The starting design is an antibody Fv that sits against arsenate reductase, with its heavy chain on a largely nonpolar patch and the neighbouring helix and its light chain facing basic loops. All structures and changes in binding described here are computed predictions, not laboratory measurements.

Target sequence: MTVTIYHNPACGTSRTVLGMIQDAGITPEIVLYLKTPPSREKLEELVKQTGLTPRGLLRQKGALYEELGLANEDISDEAILDAMAAHPELINRPIVVTPLGACLCRPKELVLEILPKP

Starting design: VH: EVQLVQSGAEVKKPGASVKVSCKASGYTFNNDMIHWVRQAPGQGLEWIGGIVAMFDKTKYRQKFQGRVTMTADTSTSTVYMELSSLRSEDTAVYYCARLGEYILKGGKLTHLPVWGQGTLVTVSS VL: DVQVTQSPSSLSASVGDRVTITCRSSQSLLDSDGINELSWYLHKPGKAPQLLIYEASNRASGVPDRFSGSGSGTDFTLTISSLQPEDFATYYCMQDLDTLYTFGQGTKVEIK

Binder residues carry H: or L: for the heavy or light chain, and target residues have no prefix. Numbering is sequential along each chain.

Initially, H:Phe55 lies against His7, Pro9, Leu18, Ile30 and Leu32, while H:Glu101 forms a salt bridge with Arg15. L:Asp33 pairs with Arg106, and L:Asp98 with Arg59 and Lys61.

The first variant, H:p.Leu104Val, shortens a CDR-H3 leucine that grazes Met20 and Leu112. It ranks far worse than the start, which remains the incumbent, or best design so far. No reliable pose emerges, and the leucine's marginal contacts do not explain why.

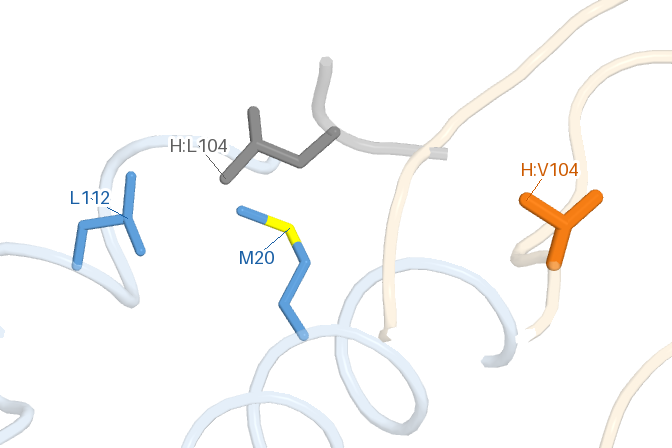
H:p.Leu104Val is overlaid on the earlier pose near Met20 and Leu112, with the old side chain gray, the new one orange and target residues blue. These views use one predicted model apiece and draw its polar contacts as dashes; a bond that most other predictions lack is treated as absent in the text.

In CDR-L3, L:p.Thr99Glu replaces a threonine that only brushes Ala10. This variant scores far above the start and becomes the incumbent. The glutamate rests on Ala10, hydrogen-bonds to Asn8 and forms a salt bridge with Arg93, so its reach and charge probably both help. Nearby, L:Asp31 gains bridges to Lys61 and Arg106, while L:Asp98 releases Lys61.

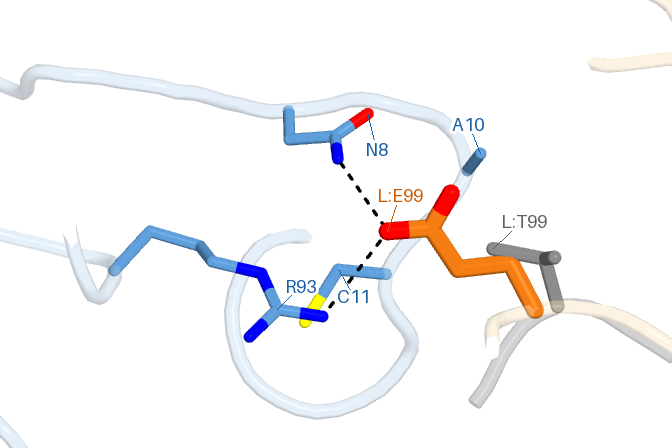
L:p.Thr99Glu is shown with Asn8, Ala10, Cys11 and Arg93.

The next variant combines H:p.Leu104His, L:p.Asp31Ser and L:p.Ser32Lys. In the incumbent, the leucine skims Asp23, the aspartate bridges Lys61 and Arg106, and the serine hydrogen-bonds to Asn92. The combination ranks worse. H:His104 stays marginal, L:Ser31 has no stable partner and L:Lys32 hardly reaches Gln60. A more positive CDR-L1 may suit this basic surface poorly, although no mutation is isolated.

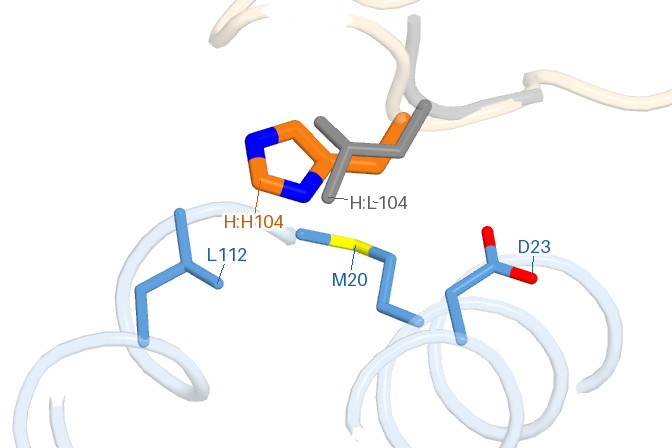
H:p.Leu104His is shown with Met20, Asp23 and Leu112.

Three aromatic residues change together in H:p.Phe55Arg, H:p.Tyr102Thr and L:p.Tyr101Phe. H:Phe55 covers the patch around Leu18, H:Tyr102 leans on Thr16 and Lys108, and L:Tyr101 hydrogen-bonds to Arg15. The result is a far poorer predicted binder, with no dependable placement. Charge on a nonpolar patch, a lost ring and a missing hydroxyl could each contribute.

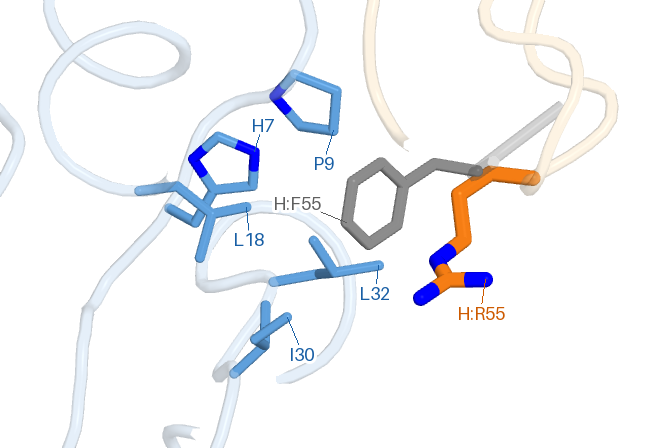
H:p.Phe55Arg is overlaid on the earlier pose among His7, Pro9, Leu18, Ile30 and Leu32.

L:p.Asp31Glu lengthens the acid that pairs with Lys61 and Arg106. It ranks about level with the incumbent and is not retained. The glutamate only grazes these residues and Arg59, while the L:Leu30 backbone gains a hydrogen bond to Lys61. That bond, or the preserved charge, may offset the lost bridges.

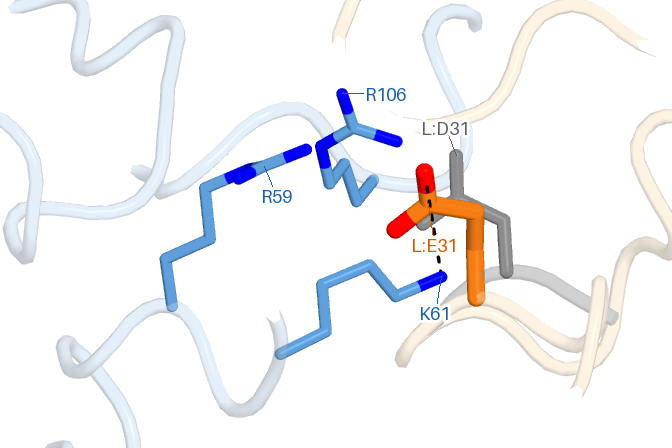
L:p.Asp31Glu is shown with Arg59, Lys61 and Arg106.

H:p.Phe55Tyr adds a hydroxyl to the ring lying on His7, Pro9, Leu18, Ile30 and Leu32. The variant scores below the incumbent. Tyrosine gives up Leu18 and Ile30, and the hydrogen bonds from L:Glu99 to Asn8 and L:Tyr101 to Arg15 disappear. Burying a hydroxyl is costly, which may keep the ring from settling against the aliphatic side chains.

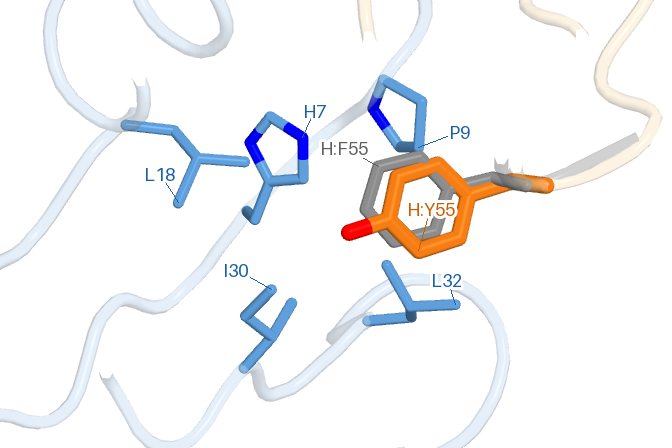
H:p.Phe55Tyr is shown with His7, Pro9, Leu18, Ile30 and Leu32.

With L:p.Tyr101Gly, glycine replaces the CDR-L3 tyrosine that hydrogen-bonds to Arg15. This is a poorer predicted binder than the incumbent. Glycine makes no lasting target contact, and the cost plausibly reflects the missing bond, a more flexible loop, or both.

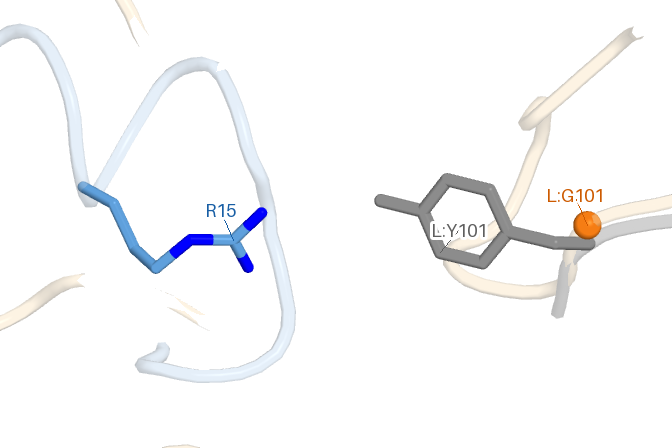
L:p.Tyr101Gly is shown with Arg15.

Another variant joins H:p.Asn30Tyr, H:p.Asp32Trp and L:p.Asp31Lys. H:Asn30 has no consistent contact, H:Asp32 brushes Arg15, and L:Asp31 pairs with Lys61 and Arg106. The variant ranks far worse and cannot be placed with confidence. Repulsion between the new lysine and the basic loops is a reasonable suspect, but so is the added bulk in CDR-H1.

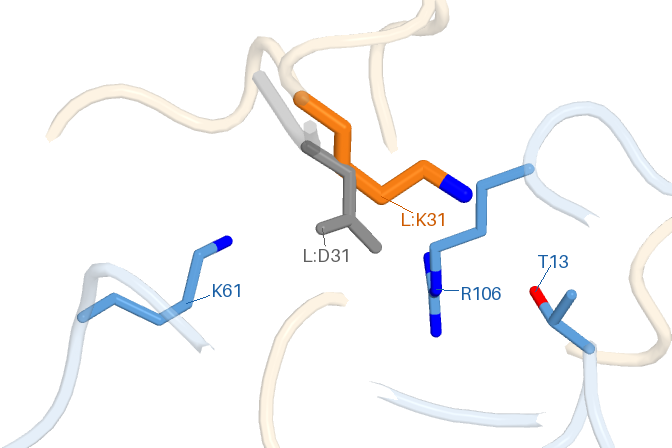
L:p.Asp31Lys is overlaid on the earlier pose near Thr13, Lys61 and Arg106.

H:p.Leu104Val is now made in the incumbent carrying L:Glu99, where the leucine just reaches Asp23. It ranks better and is carried forward. Valine nestles against Gly19, Met20 and Asp23, and the H:Gly107 backbone gains a hydrogen bond to Asp23, although L:Glu55 loses a bridge to Lys108. The compact side chain seems to let the loop approach the helix. Since the same mutation ranks far worse in the starting design, its benefit apparently depends on the interface established with L:Glu99.

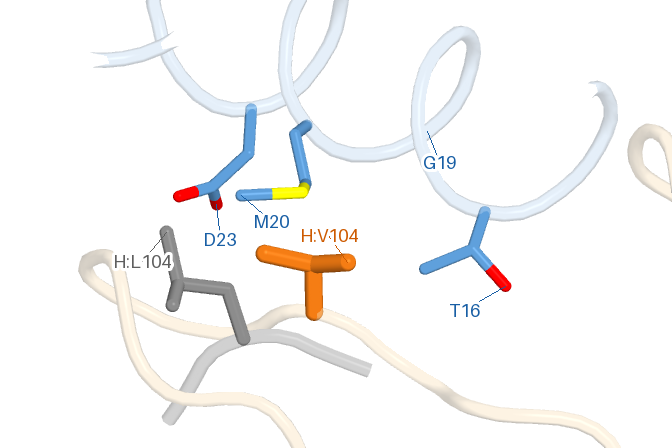
H:p.Leu104Val is shown with Thr16, Gly19, Met20 and Asp23.

H:p.Asn31Glu, H:p.Glu101Trp and L:p.Asp33Met follow as a set. The asparagine touches Leu18 and hydrogen-bonds to Gln22, the glutamate pairs with Arg15, and the aspartate lies against Arg106 and Pro107, bridging to the arginine. The variant scores far below the incumbent and yields no trustworthy pose. Removing two acids that pair with arginines is a likely cause, though the individual effects cannot be separated.

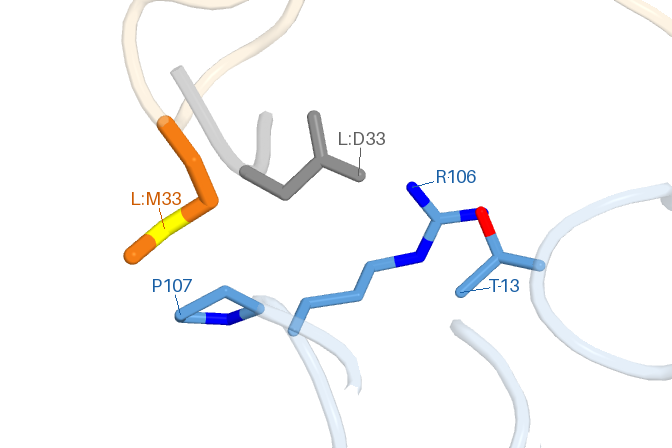
L:p.Asp33Met is overlaid on the earlier pose near Thr13, Arg106 and Pro107.

L:p.Asp31Glu returns in the H:Val104 background, where the aspartate still bridges Lys61 and Arg106. The ranking is essentially unchanged, and the incumbent stays. Glutamate pairs with Arg59 instead, and the L:Leu30 backbone again bonds to Lys61, suggesting an even trade within the basic cluster.

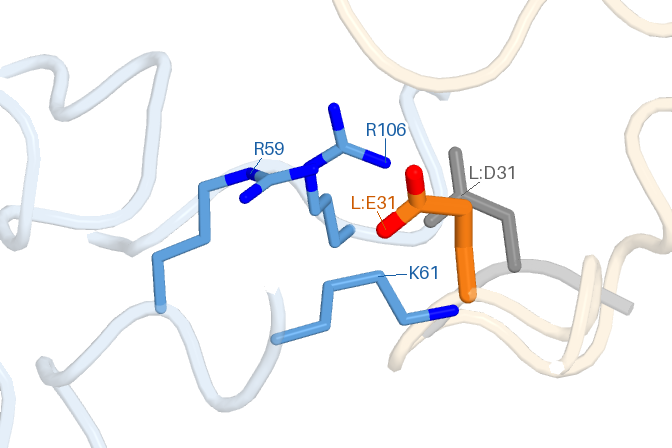
L:p.Asp31Glu is drawn beside Arg59, Lys61 and Arg106.

A further variant groups H:p.Lys57Val, L:p.Asp31Glu and L:p.Leu97Tyr. Beforehand, the lysine rests on Pro9, the aspartate bridges Lys61 and Arg106, and the leucine skims Lys61. This is a better predicted binder, and all three mutations enter the incumbent. H:Val57 keeps the Pro9 contact, L:Glu31 holds both bridges, L:Tyr97 lies against Lys61, and H:Met33 gains contact with Ala10. Because the glutamate alone makes little difference, the gain probably involves the tyrosine's broader surface, the loss of a positive charge beside Pro9, or the mutations acting together.

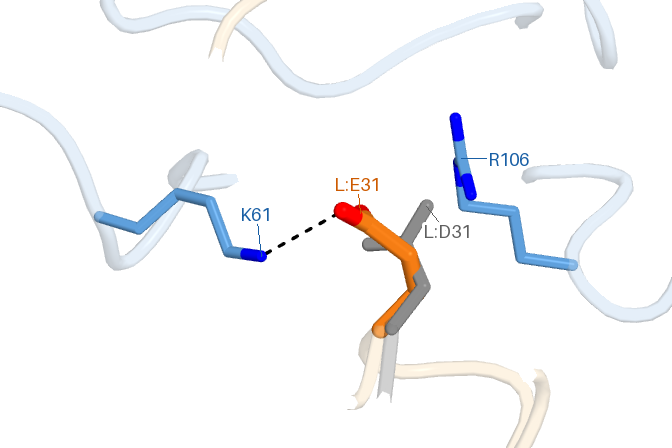
L:p.Asp31Glu is shown with Lys61 and Arg106.

H:p.Val104Ile, H:p.Gly106Arg and L:p.Glu99Arg alter both CDR3 loops. The valine sits on Gly19, Met20 and Asp23, the glycine backbone bonds to Asp23, and the glutamate engages Asn8, Ala10 and Arg93. Together the mutations rank far worse. Isoleucine keeps the helix contacts and adds Thr16, but H:Arg106 loses the backbone bond. L:Arg99 retains only the Ala10 packing and brings positive charge close to Arg93. This reversal is a plausible cause, although it is not tested alone.

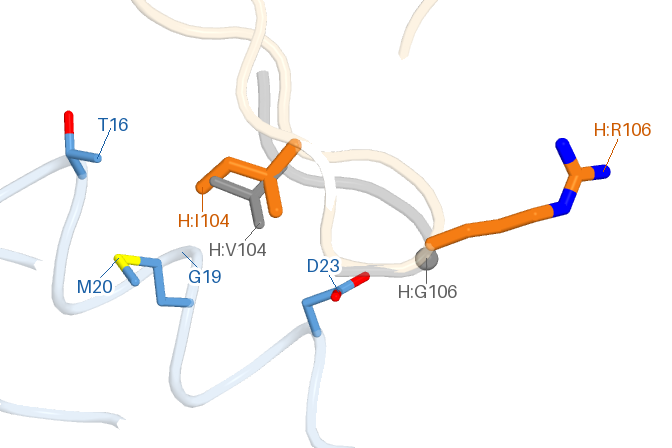
H:p.Val104Ile and H:p.Gly106Arg are shown with Thr16, Gly19, Met20 and Asp23.

H:p.Asn31Thr, H:p.Asp32Gly and H:p.Lys105Ser change the asparagine that contacts Leu18 and Gln22, along with residues that graze Arg15 and Asp23, respectively. The variant scores on a par with the incumbent and is not adopted. Threonine keeps Leu18 but loses the Gln22 hydrogen bond, and the other two positions remain peripheral. That bond therefore appears dispensable in this combination.

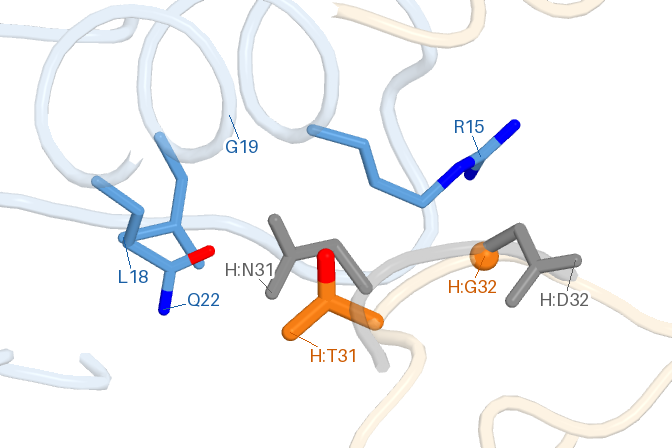
H:p.Asn31Thr and H:p.Asp32Gly are shown with Arg15, Leu18, Gly19 and Gln22.

The best design overall carries H:p.Lys57Val, H:p.Leu104Val, L:p.Asp31Glu, L:p.Leu97Tyr and L:p.Thr99Glu. It ranks far better than the start, and its interface is predicted with confidence.

Final design: VH: EVQLVQSGAEVKKPGASVKVSCKASGYTFNNDMIHWVRQAPGQGLEWIGGIVAMFDVTKYRQKFQGRVTMTADTSTSTVYMELSSLRSEDTAVYYCARLGEYIVKGGKLTHLPVWGQGTLVTVSS VL: DVQVTQSPSSLSASVGDRVTITCRSSQSLLESDGINELSWYLHKPGKAPQLLIYEASNRASGVPDRFSGSGSGTDFTLTISSLQPEDFATYYCMQDYDELYTFGQGTKVEIK

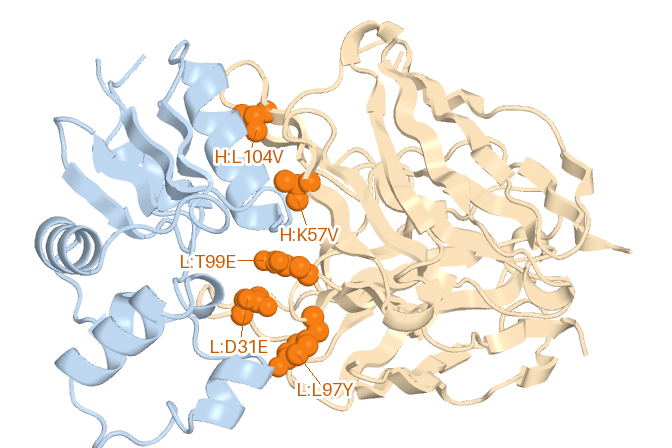
The final complex is shown with the target pale blue, the binder pale orange and the side chains that differ from the start as orange spheres.

Against this target, the predictions favor acids facing the basic residues. The clearest case is L:Glu99, which reaches Arg93 and Asn8. L:Asp33 with Arg106, L:Asp98 with Arg59 and H:Glu101 with Arg15 extend the pattern, though none is tested singly. At L:31, aspartate and glutamate serve about equally.

Elsewhere they favor closely fitting side chains: phenylalanine at H:55 on the patch around Leu18 and Ile30, and valine at H:104 against Gly19 and Met20, provided L:Glu99 is present. Tyrosine is preferred to glycine at L:101, whereas H:Val57 and L:Tyr97 have support only in combination. The ranking argues against polar or charged groups at H:55 and, on the evidence of combined mutations, against removing the paired acids or placing positive charge at L:31, L:32 or L:99.